Scientist: A tryptophan sits among acidic loop residues on our target, the molybdopterin synthase sulfur carrier subunit from Bacillaceae. The binder is a nanobody, and both chains are numbered sequentially.

Target: MVKILFFAGLAEKTGKREMQIDEGTNWQVGQLRDWLQEQYPQAKSELSHSMIAVNEEYATKDEWINDQDVVAFIPPVSGG

Starting binder: QVQLVESGGGLVQPGRSLRLSCAASGYTLSLGRSAWYRQAPGKQRELVASISRYGRTNYADSVKGRFTISRDNGKNTVYLQMNSLKPEDTAVYYCNVVANDYWGQGTQVTVSS

A model of the two together, with the target as the first chain:
């Protein structure tokens, strides 16, 4: 089971701040992102541009996801 | 300024071992995730191994059981122990600091008879 956190505008676009899924174990982060873009087409752009953290540490799209991991999607904030 | 300096590459026969080192300056490696990537000629760069700030490791399936990533916080150095080397492991190996996207220059590993 993998837990997903949606930050900022992603929470609004997906209608939730978090979800748990049975999928995602042994995926790379990019695979999870692609799967989420299929589930939430309205959030596709924000997901594509989000920084991603695995267990509170930034990860690239290549990083592997383990069972019980928490994956956070953090869209960019306005540059001021 | 951050520098990542890889070393330990070379030419070895199949079945032998190498230990790669990545010494960091200007950044404390224990603050975040570090990784080893590799790129073989004509192929895309691929993640080989990663280590979290807590010491949790991940490996590509192709290297599981043969490669070990580790970190020595006192030396500010991350290592890749590469055992049972195969010709398919031939590549330039790169050290990477994930959060800041810092990369070393790479070290060549060649596994050939």
């Amino acid at each position: 089971m993998v837990k997903i956190l949606f930050f900022a505008g992603l929470a609004e676009k997906t209608g939730k701040r978090e979800m748990q899924i049975d999928e995602g174990t042994n995926w790379q982060v990019g695979q999870l992102r692609d799967w989420l873009q299929e589930q939430y087409p309205q959030a596709k752009s924000e997901l594509s541009h989000s920084m991603i953290a695995v267990n509170e540490e930034y990860a690239t799209k290549d990083e592997w996801i383990n069972d019980q991991d928490v994956v956070a999607f953090i869209p960019p904030v306005s540059g001021g | 300024q951050v520098q990542l300096v890889e070393s330990g590459g070379g030419l070895v026969q199949p079945g032998r071992s190498l230990r790669l080192s990545c010494a960091a300056s200007g950044y404390t490696l224990s603050l975040g995730r570090s990784a080893w990537y590799r790129q073989a000629p004509g192929k895309q760069r691929e993640l080989v191994a990663s280590i979290s700030r807590y010491g949790r490791t991940n490996y590509a399936d192709s290297v599981k059981g043969r490669f070990t990533i580790s970190r020595d916080n006192g030396k500010n150095t991350v290592y890749l122990q590469m055992n049972s080397l195969k010709p398919e492991d031939t590549a330039v190996y790169y050290c990477n600091v994930v959060a800041n996207d810092y990369w070393g220059q790479g070290t060549q590993v060649t596994v050939s008879s």

Colleague: That tryptophan is the target's W64. Every structure and outcome here is computed, not measured. Each mutant is built on the best binder so far, the incumbent, and compared with it.

Scientist: The binder's V98, in CDR3, rests against the target's A59. Might V98F be expected to bind more poorly?

Colleague: Yes, poorer binding is expected. F98 makes no lasting contact, though the binder's R33 gains a backbone hydrogen bond to the target's E57. The ring is probably too bulky to settle where valine sits.

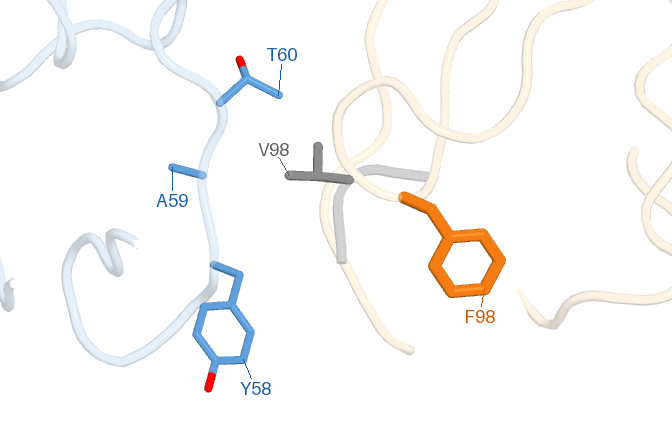
V98F near the target's Y58, A59 and T60, with the old side chain gray, the new one orange and target residues blue. Only one of the repeated predictions is pictured each time, with dashes for its possible hydrogen bonds; the description keeps to bonds found in a majority of the models.

Scientist: In CDR1, G32 grazes the target's E57. R33 hydrogen-bonds to the backbone of the target's V54, E57 and Y58, forms a salt bridge with E57 and leans on E63. What would you expect from G32R/R33N?

Colleague: Much weaker binding, with no reliable pose predicted. Asparagine lacks arginine's reach and charge, and moving the arginine next door apparently fails to compensate. Either substitution could be responsible.

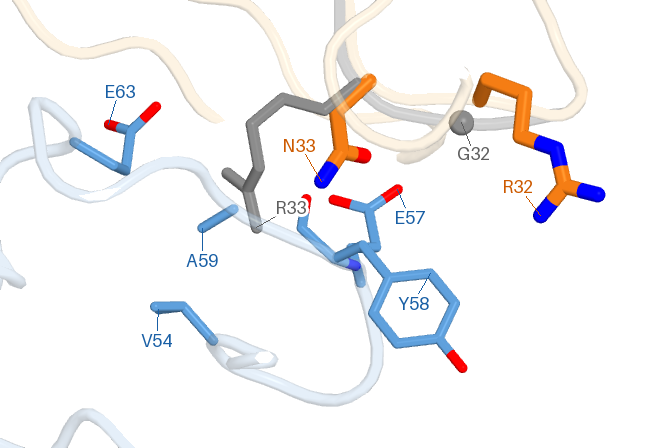
G32R/R33N overlaid on the incumbent's pose, with the target's V54, E57, Y58 and E63.

Scientist: In CDR2, S50 hydrogen-bonds to the target's E63, while R56 hydrogen-bonds to its N66 and pairs with its D69. Would S50R/R56P hurt?

Colleague: Yes, it's predicted to hurt badly, leaving no convincing complex. Proline cannot supply R56's polar contacts, and arginine may crowd the serine's spot, but their effects can't be separated.

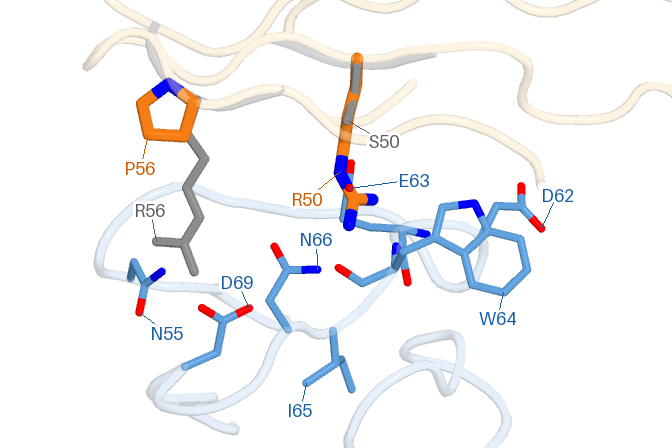
S50R/R56P overlaid on the incumbent's pose, with the target's E63, N66 and D69.

Scientist: The binder's S52 skims the target's E57. Its CDR2 neighbor N58 hydrogen-bonds to the target's E63, N66 and W64 backbone, and lies against W64. True or false: S52R/N58H would outperform the incumbent.

Colleague: False, it should fall far short, and its placement is uncertain. Asparagine's amide both donates and accepts hydrogen bonds in a geometry histidine may not reproduce, though R52 could share the blame.

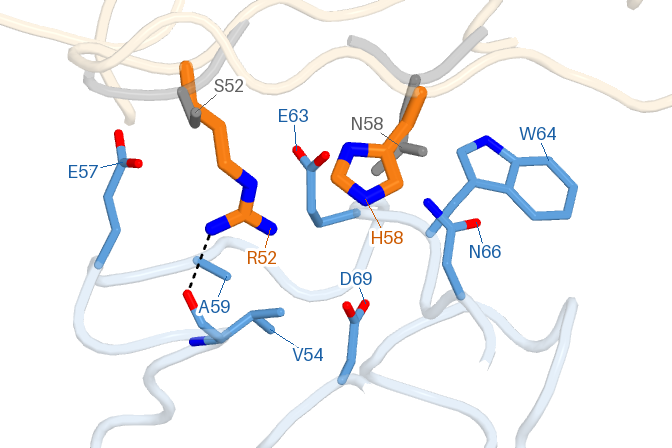
S52R/N58H with the target's E57, E63, W64 and N66.

Scientist: Like S52, the binder's Y54 in CDR2 only brushes the target's E57. Is S52I/Y54R worse than the incumbent?

Colleague: Yes, far worse in the prediction, with no dependable pose. Such faint starting contacts explain little. Branched isoleucine may be cramped, and a new positive charge near the acidic loop apparently doesn't rescue the pair.

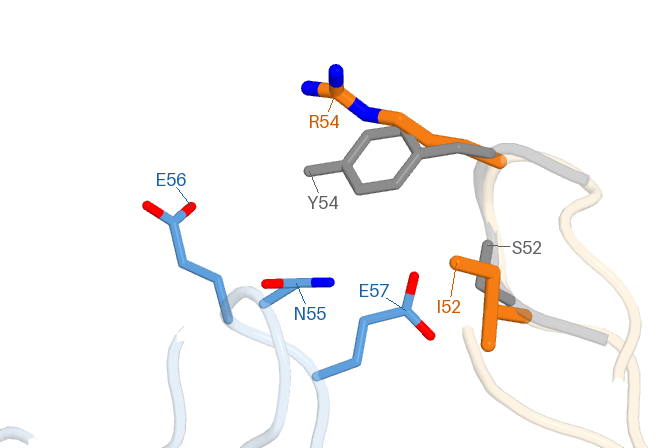
S52I/Y54R with the target's N55, E56 and E57.

Scientist: R53, also in CDR2, lies against the target's E57 and hydrogen-bonds to it through the binder's backbone. Might R53S be expected to bind more poorly?

Colleague: No, it should bind better, and it becomes the incumbent. S53 keeps the backbone bond and adds a side-chain hydrogen bond to E57. The binder's Y54 now bonds to the target's N55 and rests on E57, although R33 loses its salt bridge. A short hydroxyl seems to suit this glutamate better than a long, charged chain.

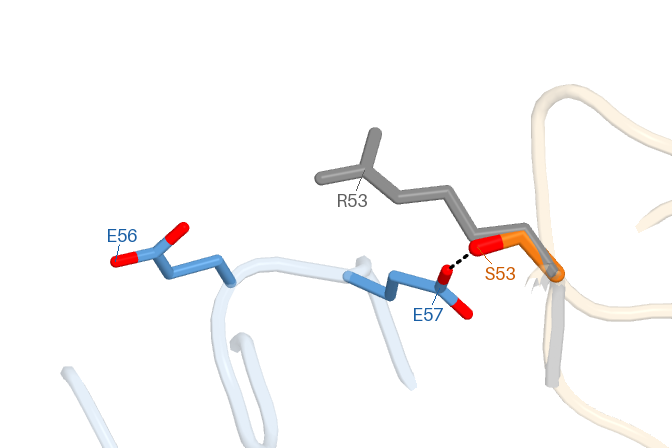
R53S with the target's E56 and E57.

Scientist: Back to the binder's S50, bonded to the target's E63, and S52, at the edge of E57. What would you expect from S50G/S52F?

Colleague: Expect much weaker binding, with no trustworthy pose. Glycine gives up the hydroxyl that serves E63, and phenylalanine may be too large and nonpolar among these carboxylates.

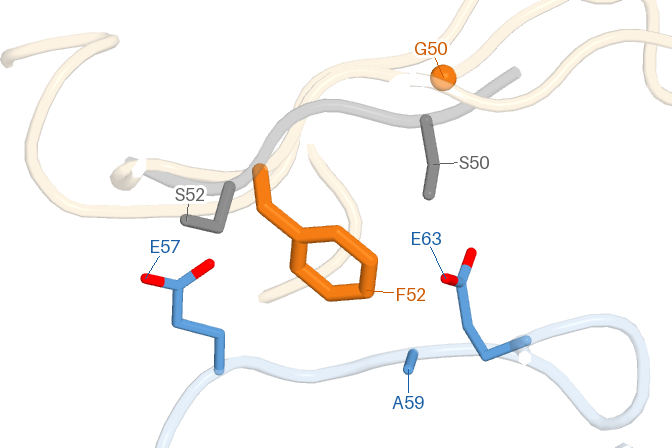
S50G/S52F with the target's E57, A59 and E63.

Scientist: The binder's R33 still bonds to the backbone of the target's V54, E57 and Y58 and touches E63. Would R33T hurt?

Colleague: Yes, it's predicted to hurt severely, and no clear binding mode remains. This single substitution isolates the arginine. Its guanidinium can donate hydrogen bonds to several backbone carbonyls at once, which short threonine presumably cannot reach.

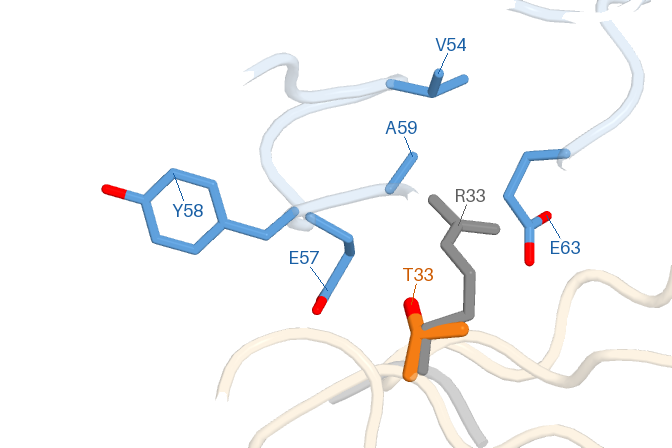
R33T with the target's V54, E57, Y58 and E63.

Scientist: The binder's G32 hardly meets the target's E57. True or false: G32L would outperform the incumbent.

Colleague: False, it is expected to do far worse, without a credible pose. Direct contacts don't explain that. Glycine may permit a backbone shape that positions R33, or there may be no room for a large side chain. Either would also fit the G32R/R33N result.

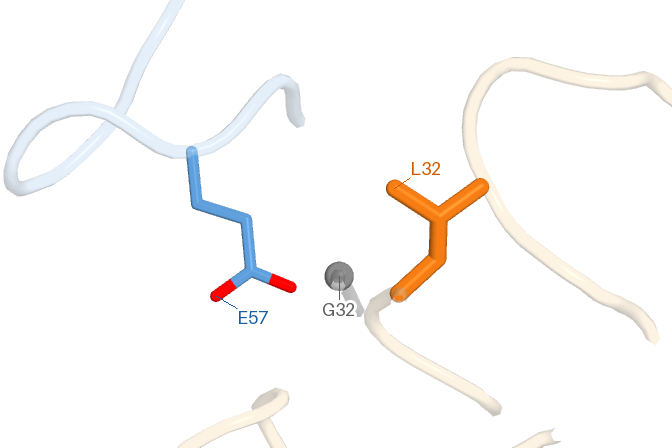
G32L beside the target's E57.

Scientist: The binder's Y54 now hydrogen-bonds to the target's N55 and lies against N55 and E57. Is Y54L worse?

Colleague: No, they're predicted to be comparable, so tyrosine stays. L54 merely grazes E57. Meanwhile the binder's framework L47 gains contact with the target's E63, and R56 eases away from N66. The tyrosine's hydrogen bond appears dispensable.

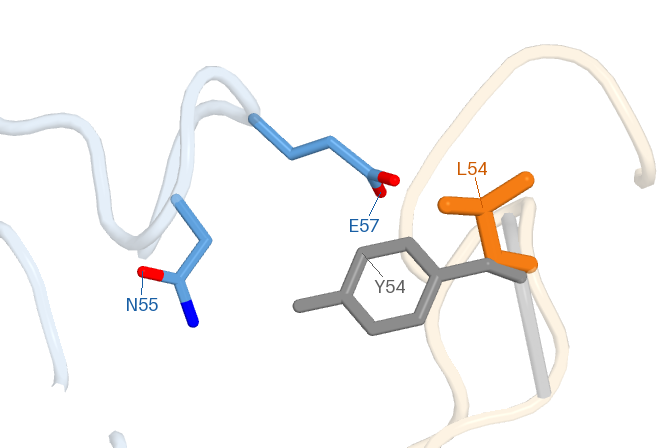
Y54L with the target's N55 and E57.

Scientist: The binder's S50 still bonds to the target's E63, and S52 skims E57. Might S50G/S52R be expected to bind more poorly?

Colleague: Yes, poorer binding is expected, though a pose survives. G50 has no stable contact, while R52 touches the target's V54 and forms salt bridges with E57 and E63. The binder's R33 gains an E63 salt bridge and bonds to E57 through its own backbone, but loses its hold on the target's V54, E57 and Y58 backbone. The new arginine may displace it, and extra charge pairs don't seem to repay the losses.

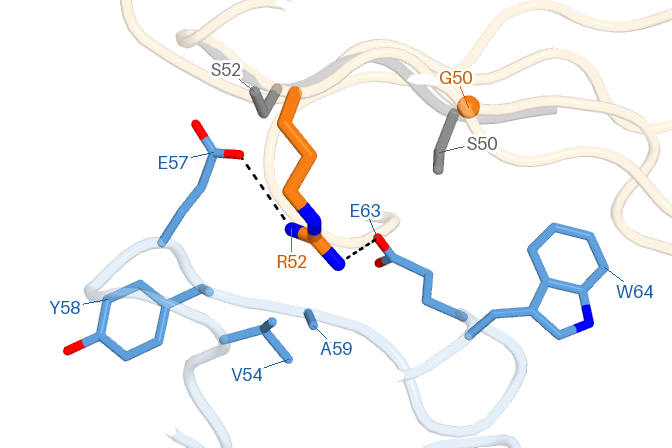
S50G/S52R with the target's V54, E57, Y58 and E63.

Scientist: A99, in CDR3, now only just reaches the target's Y58. What would you expect from A99V?

Colleague: Expect roughly unchanged binding, so alanine stays. Valine also just brushes Y58, suggesting this position is peripheral. The binder's R33 regains its salt bridge to the target's E57 without apparent benefit.

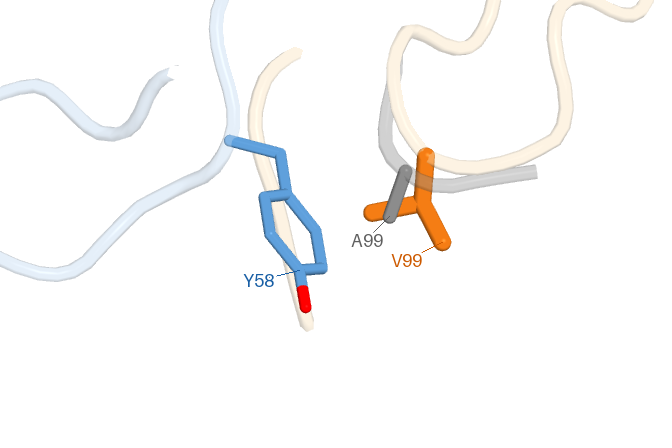
A99V beside the target's Y58.

Scientist: In CDR2, S52 lightly touches the target's E57, and Y59 lightly touches its W64. Would S52A/Y59G hurt?

Colleague: No, it's predicted to help, and this mutant takes over as incumbent. Both new residues remain marginal contacts, but the binder's R33 recovers the E57 salt bridge and settles against the target's A59. Smaller side chains may let the loops seat better, though neither substitution can be credited alone.

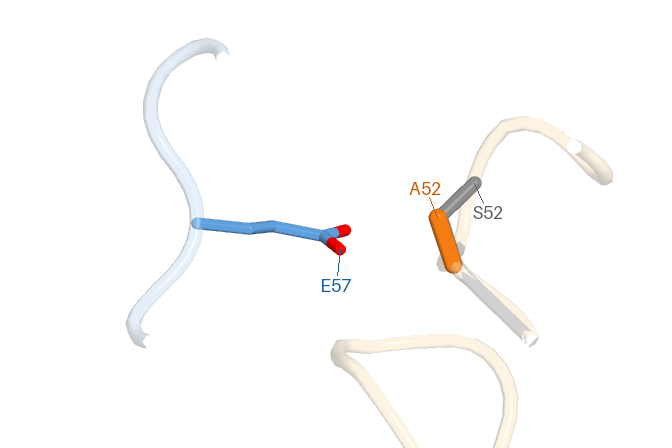
S52A beside the target's E57.

Scientist: The binder's S53 bonds to the target's E57 through both backbone and side chain, and G59 skims W64. True or false: S53V/G59N would outperform the incumbent.

Colleague: False, it should underperform by a wide margin. V53 keeps the backbone bond but offers E57 only a nonpolar surface, while N59 still just skims W64. The binder's R33 loses its salt bridge and its contact with the target's A59, and Y54 loses its bond to N55. The missing hydroxyl is a plausible cause, but G59N may contribute.

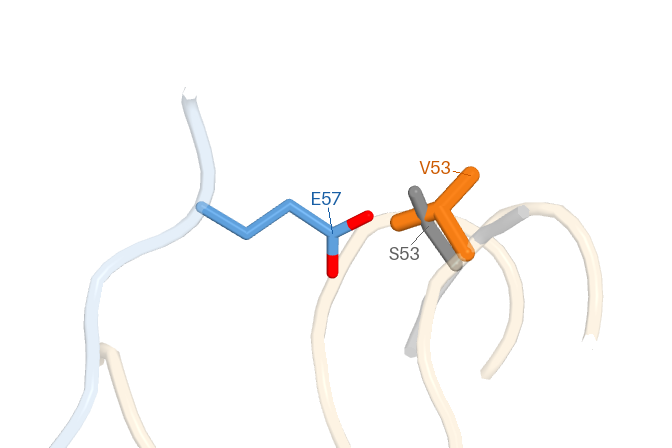
S53V beside the target's E57.

Scientist: L31, in CDR1, grazes the target's E57, and the binder's V98 rests on the target's A59. Is L31E/V98A worse than the incumbent?

Colleague: No, it's predicted to be better, and both substitutions are kept. E31 remains at the fringe of E57, A98 still meets A59, and the binder's A99 loses its contact with the target's Y58. These contacts don't explain the gain. A preference for small residues at 98 would fit V98F, but E31 could matter too.

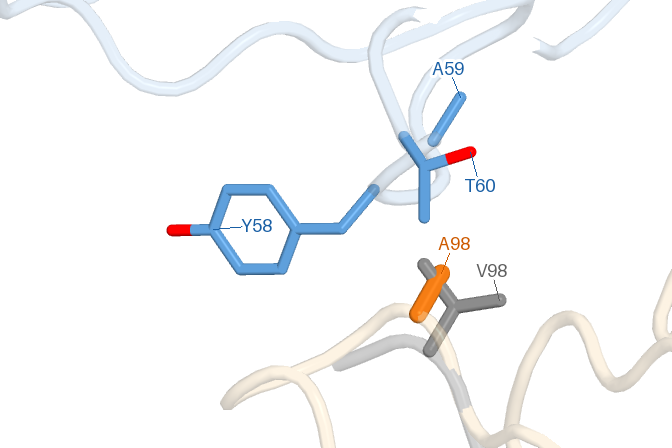
V98A with the target's Y58, A59 and T60.

Scientist: The binder's R33 now bonds to the backbone of the target's V54 and Y58, pairs with E57, and lies against E57, A59 and E63. Might R33I be expected to bind more poorly?

Colleague: Yes, much poorer binding is expected, with no secure pose, so the incumbent stands. Isoleucine offers neither charge nor side-chain hydrogen bonds. As with asparagine and threonine, a shorter, neutral residue seems unable to do arginine's job.

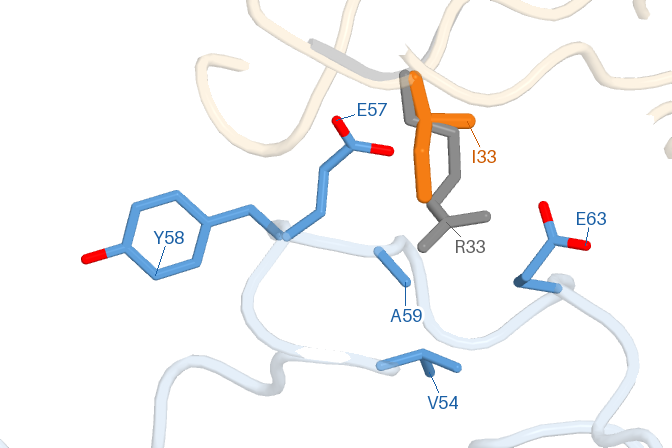
R33I overlaid on the incumbent's pose, with the target's V54, E57, Y58, A59 and E63.

Scientist: Which design comes out best overall?

Colleague: The one carrying L31E/S52A/R53S/Y59G/V98A. It is predicted to bind far better than the starting binder, with moderate confidence in the modelled interface.

Final binder: QVQLVESGGGLVQPGRSLRLSCAASGYTLSEGRSAWYRQAPGKQRELVASIASYGRTNGADSVKGRFTISRDNGKNTVYLQMNSLKPEDTAVYYCNVAANDYWGQGTQVTVSS

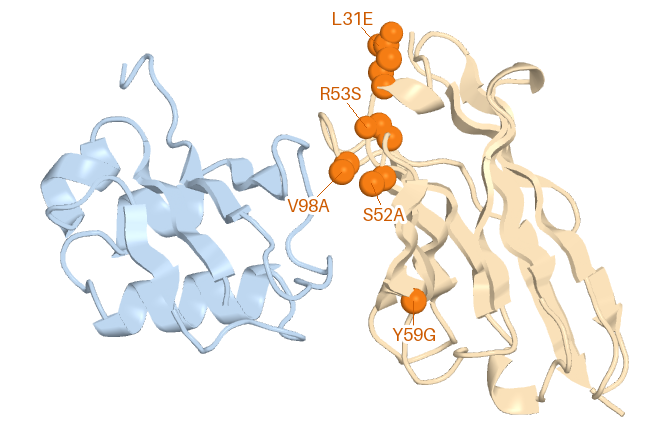
The final complex, with the target pale blue, the binder pale orange and side chains that differ from the start as orange spheres.

Scientist: So what does this target want from a binder?

Colleague: The predictions favor well-placed hydrogen-bond donors along its acidic loop. The clearest need is arginine at binder position 33, reaching the target's V54 and Y58 backbone and E57, with glycine beside it at 32. Serine at 53 suits E57.

They also favor keeping the binder's S50 for the target's E63, N58 for E63, W64 and N66, and R56 for N66 and D69, although those are changed only in pairs. In the framework, Y37 bonds to the target's T60 and D62, while L47 and A60 lie against W64, but none is varied.

Small residues look preferable at binder positions 52 and 98, and perhaps 59, while 54 tolerates leucine and 99 valine. Avoid bulk at 32, 52 and 98, and don't add arginines just because the target is acidic. The predictions favor preserving R33's hold on the target's backbone over collecting more salt bridges.